# An antibody Fv against a HicB-like antitoxin domain-containing protein

Target, a HicB-like antitoxin domain-containing protein: MIRTYQYYAIFNFAEDGINVTFPDLPGCITCGDSVDEALLMAKEALELFLDGEPVEDIPPPQWLMPELLNLKDKAYLIEASITYY

Starting Fv, numbered sequentially along each chain: VH: DVQLQESGPSLVKPSQTLSLTCSVTGDDIPSEVVSWIRKFPGNRLEYMGYVSEDGWSRYNPSLKSRISITRDTSKNQYYLDLNSVTTEDTATYYCANNDFTYWGQGTLVTVSA VL: DIVLTQSPATLSVTPGNSVSLSCRASQSVKKMHHWYQQKSHESPRLLIKAAKRRGSGIPSRFSGSGSGTDFTLSINSVETEDFGMYFCQQVKIRYITFGGGTKLEIK

Folding the sequences together gives this model.
């Protein structure tokens, strides 16, 4: 059985790459050297963070875009697909 | 910038409930997620759990039967309750934000008869 | 559960020399790995996030590498302010866990 989960990630554009954080998921952090790479890494990080968790222990999805306090930050909605056996 | 500060009793007797408060001040950030972490004598760190912006909580399985982490949105305060404490719960207790960039200064709680 | 094993437990170094600290995970955590420094009487400080990204304000003499199960924190030209505890952390499975720590002390 496959279930999908969606959470916003904040992309912080630094001079040496892109830092990716998930505001609602403590410690779920990754990075990339381009937006395309950071999107792939965000999906991987989210899936790893949630993998092995019972469905009842998965945080509720966030449907509201987070407030961005930095002009150079952008929010992306990231979808994870989790397989349950 | 965000500042976190732990408060509560420094001495708790065995079998009682340890209750701590984390007060969060400063400019808002996109997340109001707060985690609790403790450091035992001997420098071992243990992640205890977190509470989300919506009040949803997740706990370390080793503590699940006796821990509660909650928040009061009107006071920007976050609470840790740990029931039925023993001397093995003596530790420095920290609260931290969602990406662990901001930590409180920590509060030492000693569990002793 | 994912166990993080840090080695060595204690590392004695003369300031100016370079060192490497090791963290091994019992199963792959990919890049979901972070390093913290904790000096005496201070709170933990995020040094390295996502295996290789320096945290805000972290000097360039600190670097992280690795992915999967083997992670390394390198400190190039250790300064006297660098002495203290270093912890690794993973966030992949079940709950966030920390390694047992490495104490960096003056020779």
């Amino acid at each position: 059985m496959i279930r999908t989960y969606q959470y916003y990630a904040i992309f912080n554009f630094a001079e040496d790459g892109i830092n990716v954080t998930f505001p609602d998921l403590p410690g779920c952090i990754t990075c990339g050297d381009s937006v395309d790479e950071a999107l792939l890494m965000a999906k991987e990080a989210l899936e790893l963070f949630l993998d092995g968790e019972p469905v009842e222990d998965i945080p509720p999805p966030q449907w509201l875009m987070p407030e961005l306090l930095n002009l150079k930050d952008k929010a992306y909605l990231i979808e994870a697909s989790i397989t349950y056996y | 910038d965000v500042q976190l500060q732990e408060s509560g009793p420094s001495l708790v007797k065995p079998s009682q409930t340890l209750s701590l408060t984390c007060s969060v001040t400063g400019d808002d950030i996109p997340s109001e997620v707060v985690s609790w972490i403790r450091k035992f004598p001997g420098n071992r760190l243990e992640y205890m759990g977190y509470v989300s912006e919506d009040g949803w909580s997740r706990y370390n399985p080793s503590l699940k039967s006796r821990i509660s982490i909650t928040r009061d949105t009107s006071k920007n305060q976050y609470y840790l309750d740990l029931n039925s404490v023993t001397t093995e719960d003596t530790a420095t207790y920290y609260c931290a934000n969602n990406d662990f960039t901001y930590w409180g200064q920590g509060t030492l709680v000693t569990v002793s008869a | 559960d994912i166990v993080l094993t840090q080695s060595p437990a204690t590392l004695s170094v003369t300031p100016g020399n370079s060192v490497s600290l090791s963290c091994r995970a019992s199963q792959s955590v990919k890049k979901m790995h972070h390093w913290y420094q904790q000096k005496s009487h201070e709170s933990p400080r995020l040094l390295i996030k996502a295996a290789k990204r320096r945290g805000s304000g972290i000097p360039s003499r600190f670097s992280g590498s690795g992915s999967g199960t083997d992670f390394t924190l390198s400190i190039n030209s250790v300064e006297t302010e660098d002495f203290g505890m270093y912890f690794c952390q993973q966030v992949k499975i079940r709950y966030i866990t920390f390694g047992g720590g490495t104490k960096l002390e003056i020779k």

Every structure and binding effect described here was predicted by computation, not measured.

## Target Ile29 and the acidic pair Glu53 and Asp57

The first variant, light Lys49Arg with light Ile96Leu, was predicted to weaken binding greatly relative to the starting design. Framework position 49 lay against target Ile29 as either lysine or arginine, while position 96 in CDR-L3 gave up a faint contact with target Pro26. Light Lys30 also left target Leu48. These small changes did not explain so large a loss.

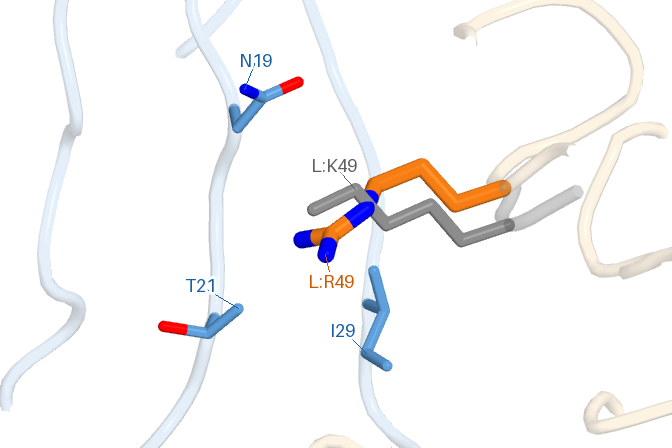
Light Lys49Arg near target Asn19, Thr21 and Ile29, with the old side chain gray, the new one orange and target residues blue. Throughout, dashed lines are the polar contacts of just the one model drawn; a bond that most other predictions lack is treated as absent in the text.

Heavy Ser31Trp and Arg58Tyr, also made in the starting design, sharply weakened predicted binding. Ser31 in CDR-H1 had hydrogen-bonded to the backbone of target Pro23, and Arg58 in CDR-H2 had formed salt bridges with target Glu53 and Asp57. Neither aromatic replacement found a lasting contact. Removing a positive charge from beside two carboxylates was a plausible part of the cost.

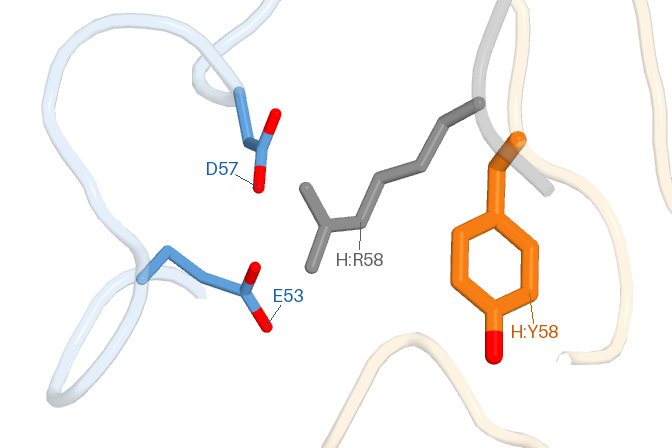
Heavy Arg58Tyr beside target Glu53 and Asp57.

Light Lys31Arg with light Arg94Asn was predicted to strengthen binding, and this variant became the running best. In CDR-L1, Arg31 reached target Met41, whereas the lysine had lacked a stable partner. In CDR-L3, Arg94 had bonded to target Glu53 through its backbone, and Asn94 both hydrogen-bonded to that residue and rested against it. Light Lys49 gained a hydrogen bond to target Asn19, although light Lys30 lost its salt bridge to target Glu44. The added packing at either substituted site may have supplied the gain.

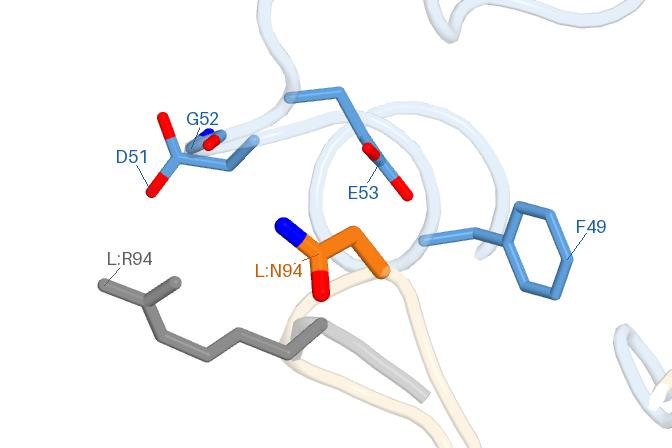
Light Arg94Asn with target Phe49, Asp51, Gly52 and Glu53.

## CDR-H2 and CDR-L2

Pairing heavy Trp56Tyr with light Arg53Tyr weakened predicted binding relative to the new running best. The tryptophan had covered target Asp57 through Pro60, but the smaller ring reached only Pro59 and Pro60. In CDR-L2, the arginine had held target Asp16 by a salt bridge and a backbone hydrogen bond, and had also bonded to target Asn19. Tyrosine instead lay against target Cys31 and Gly32 and bonded to Glu37, which may have been a poor exchange.

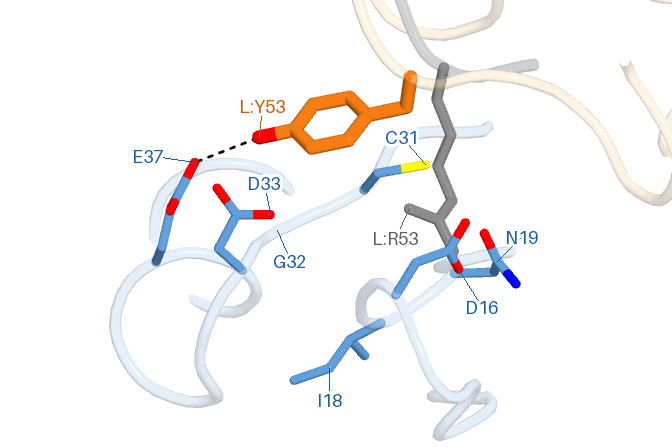
Light Arg53Tyr among target Asp16, Asn19, Cys31, Gly32 and Glu37.

Heavy Asp54Tyr together with heavy Trp56Tyr was predicted to weaken binding severely. Asp54 had hydrogen-bonded to target Gln62, and its replacement leaned on that residue and bonded to its backbone. Tyr56 touched only target Pro60. Reduced cover of this proline-rich stretch probably contributed, though the two CDR-H2 substitutions could not be judged separately.

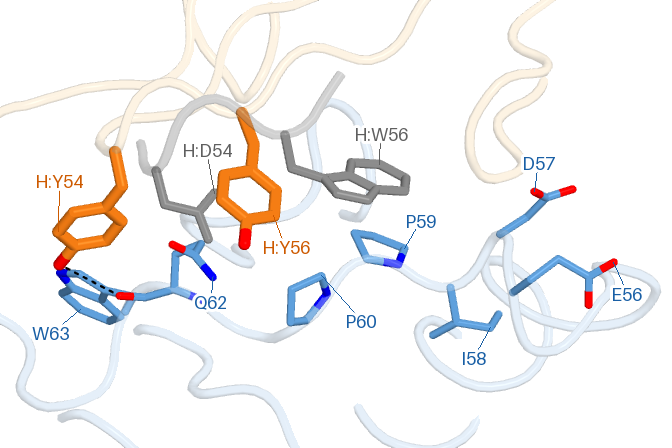
Heavy Asp54Tyr and Trp56Tyr along target Asp57 to Pro60 and Gln62.

## CDR-L1 and CDR-L3

Light Met32Leu and Lys92Arg strengthened predicted binding, and both were carried forward in the running best. Leu32 kept the methionine's contacts with target Cys28 and Leu48 and traded target Ala45 for Phe49, suggesting that a branched side chain suited this hydrophobic patch. Lys92 had only brushed the target, whereas Arg92 hydrogen-bonded to the backbone of target Asp51. Elsewhere, light His34 regained a bond to the backbone of target Gly27 that the starting design had made.

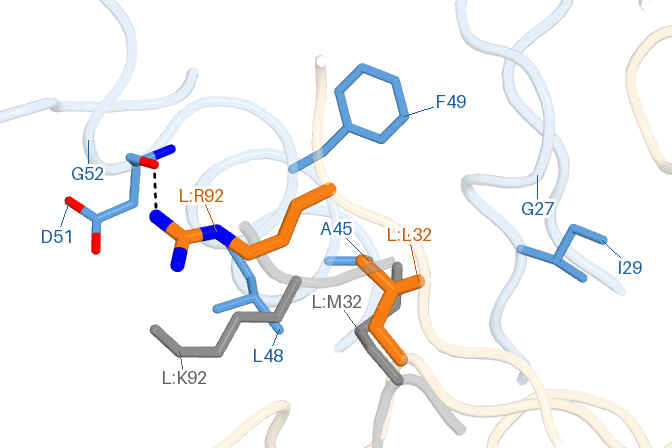
Light Met32Leu and Lys92Arg near target Ala45, Leu48, Phe49 and Asp51.

With light Asn94Asp and Tyr95Ser, predicted binding was essentially unchanged, and the running best was retained. Asp94 still lay against target Glu53, but it lost the hydrogen bond and brought like charges together, at no evident net cost. Neither tyrosine nor serine at light position 95 engaged the target consistently.

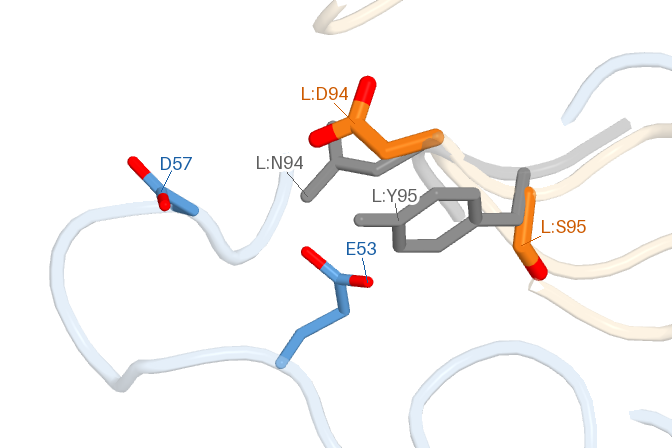
Light Asn94Asp and Tyr95Ser with target Glu53 and Asp57.

## The heavy chain around target Thr21 to Ile29

Heavy Asp99Gln with light Arg31Ile was predicted to weaken binding. In CDR-H3, Asp99 had touched target Thr21 and Ile29, and the longer glutamine kept only Thr21. Light Ile31 preserved the contact with target Met41, but heavy Ser31 lost its hold on target Pro23. The lost contacts thus lay on the heavy chain, although either substitution could have been responsible.

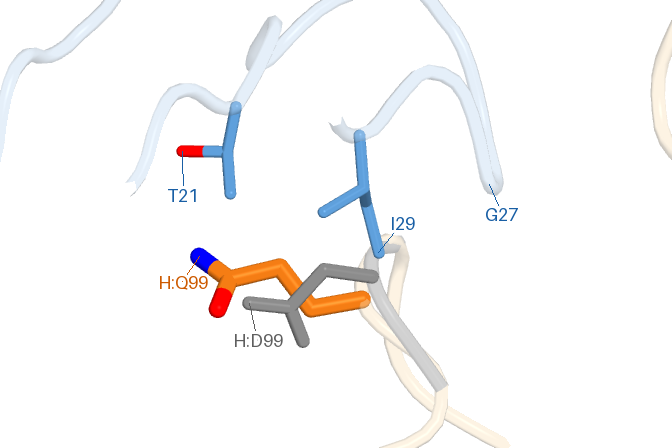
Heavy Asp99Gln beside target Thr21, Gly27 and Ile29.

Heavy Ser35Glu and Tyr50Lys greatly weakened predicted binding. Tyr50 had rested on target Pro26, which Ser35 had grazed. The variant could not be placed reliably on the target, so its contacts were unknown. One possible cause was the cost of burying two charged groups beside a nonpolar proline ring.

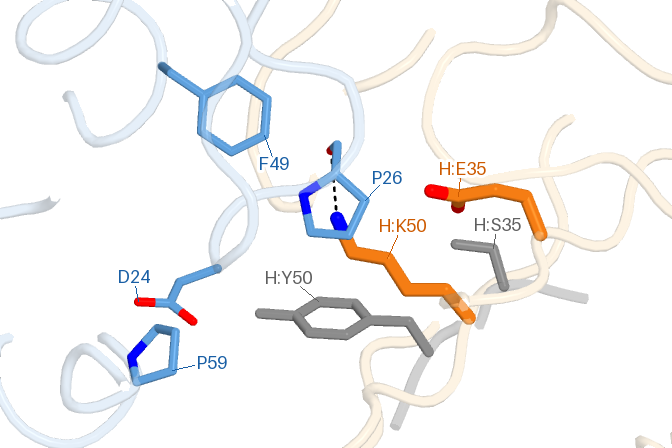
Heavy Ser35Glu and Tyr50Lys with target Asp24, Pro26, Phe49 and Pro59.

Combining heavy Asp54Gln with heavy Asn98Leu was also predicted to weaken binding by a wide margin. Asp54 had bonded to target Gln62 through both backbone and side chain, and Gln54 made no persistent contact. In CDR-H3, Leu98 kept the main-chain bond to target Gly27 but replaced hydrogen bonds to the backbone of target Phe22 and Pro23 with nonpolar contact. Leucine may have covered those polar groups without satisfying them. Heavy-chain contacts with target Trp63 and Leu69 disappeared as well.

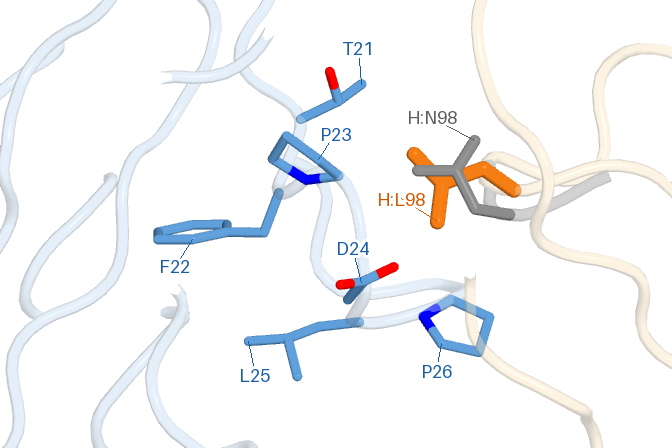
Heavy Asn98Leu against target Thr21 to Pro26.

## CDR-L3, CDR-H2 and CDR-H3

Light Ile93Ser and Ile96Tyr weakened modelled binding drastically. Ile93 had lain against target Phe49 and Glu53 and shared a main-chain hydrogen bond with Phe49, whereas serine scarcely reached Glu53. Tyr96 gained contacts with target Pro26 and Phe49, including a bond to the Pro26 backbone, but light Leu32 lost target Cys28. Either the new contacts failed to make up for the isoleucine, it seemed, or the larger ring disturbed its neighbours.

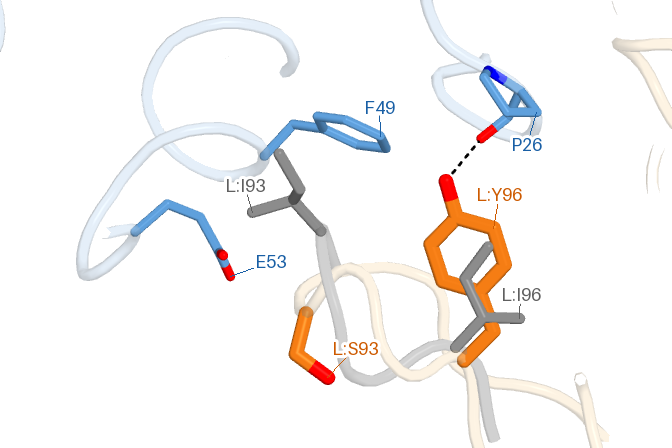
Light Ile93Ser and Ile96Tyr near target Pro26, Phe49 and Glu53, with the old binder laid onto the new pose.

Heavy Arg58Thr with heavy Asp99Ser was predicted to weaken binding. Thr58 lost the salt bridges to target Glu53 and Asp57, while Ser99 left target Thr21 and only skimmed Ile29. Both replacements were probably too short to reach the old partners well, and threonine offered the acidic pair no countercharge.

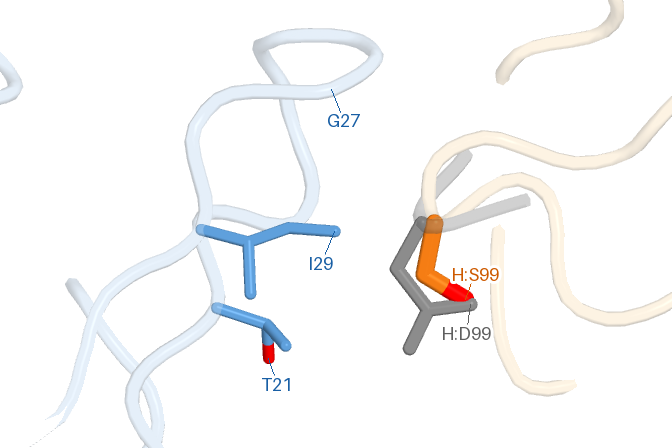
Heavy Asp99Ser near target Thr21, Gly27 and Ile29.

When heavy Trp56Tyr was joined by light Asn94Pro, predicted binding again weakened. Tyr56 bonded to the backbone of target Asp57, but its packing shrank to target Pro59 and Pro60. Pro94, which cannot donate a hydrogen bond, nearly lost touch with target Glu53. Every variant containing Trp56Tyr had now fared worse, which pointed to a preference for the larger ring, although that substitution was never tested alone.

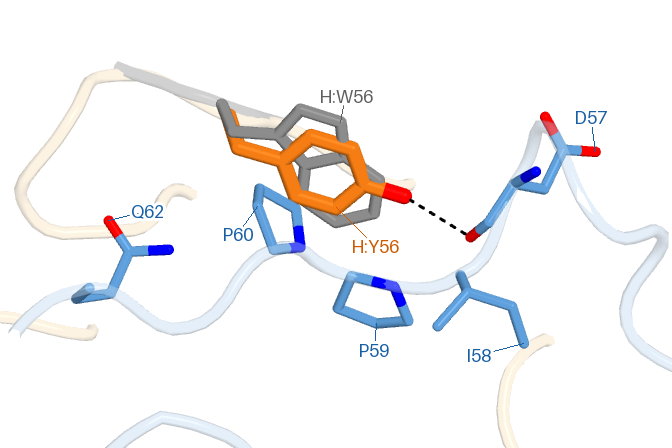
Heavy Trp56Tyr alongside target Asp57 to Pro60 and Gln62.

Heavy Arg58Lys and Asn98Gly left predicted binding about the same and were not kept. Lys58 retained the salt bridge to target Glu53, though not to Asp57. Gly98 preserved the main-chain bond to target Gly27 while losing those the asparagine had made to target Phe22 and Pro23. Heavy Ser31 also released target Pro23, but heavy Glu32 and Val33 made new contacts with it, perhaps compensating.

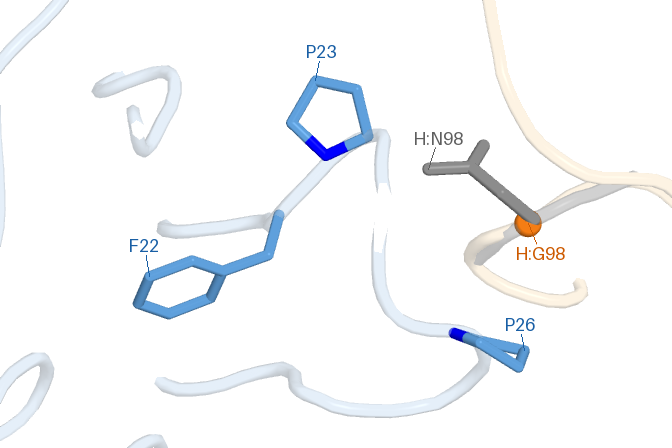
Heavy Asn98Gly with target Phe22, Pro23 and Pro26.

Heavy Phe100Glu with light Asn94Lys was predicted to weaken binding greatly. Phe100 in CDR-H3 had covered target Pro26 and Gly27, and glutamate found no stable contact. Lys94 formed a salt bridge with target Glu53, yet the Fv shifted and CDR-H1 lost contacts with target Pro23, Trp63 and Leu69. The aromatic ring may have helped to seat the heavy chain.

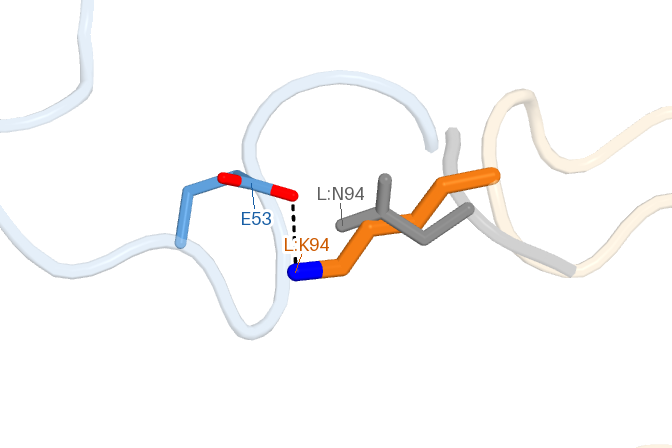
Light Asn94Lys beside target Glu53, with the old binder laid onto the new pose.

## The interface as a whole

The best design overall carried light Lys31Arg, Met32Leu, Lys92Arg and Arg94Asn. It had a confidently modelled interface and was predicted to bind far more strongly than the starting design.

Final Fv: VH: DVQLQESGPSLVKPSQTLSLTCSVTGDDIPSEVVSWIRKFPGNRLEYMGYVSEDGWSRYNPSLKSRISITRDTSKNQYYLDLNSVTTEDTATYYCANNDFTYWGQGTLVTVSA VL: DIVLTQSPATLSVTPGNSVSLSCRASQSVKRLHHWYQQKSHESPRLLIKAAKRRGSGIPSRFSGSGSGTDFTLSINSVETEDFGMYFCQQVRINYITFGGGTKLEIK

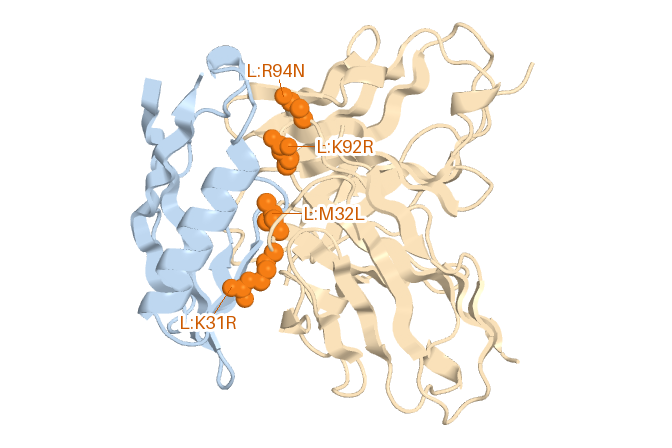
The final complex, with the target pale blue, the binder pale orange and side chains that differ from the start as orange spheres.

Because substitutions always came in pairs, preferences at single positions remained inferences. The predictions favored aromatic rings at heavy 50 and 100 over target Pro26, and tryptophan at heavy 56 along target Asp57 to Pro60. Around target Phe49 they favored branched hydrophobic residues, with leucine at light 32 and isoleucine at light 93.

Among polar contacts, they favored a positive charge at heavy 58 facing target Glu53 and Asp57, and arginines at light 31, 53 and 92 facing target Met41, Asp16 and Asp51, respectively. Aspartate suited heavy 54 beside target Gln62 and heavy 99 beside target Thr21 and Ile29. Asparagine suited heavy 98 and light 94, with glycine tolerated at the former and aspartate at the latter.

The predictions argued against placing charges beside target Pro26, shrinking heavy Trp56 or light Ile93, neutralizing heavy 58, and putting bulky nonpolar groups at heavy 31 or 98, next to the backbone of target Pro23.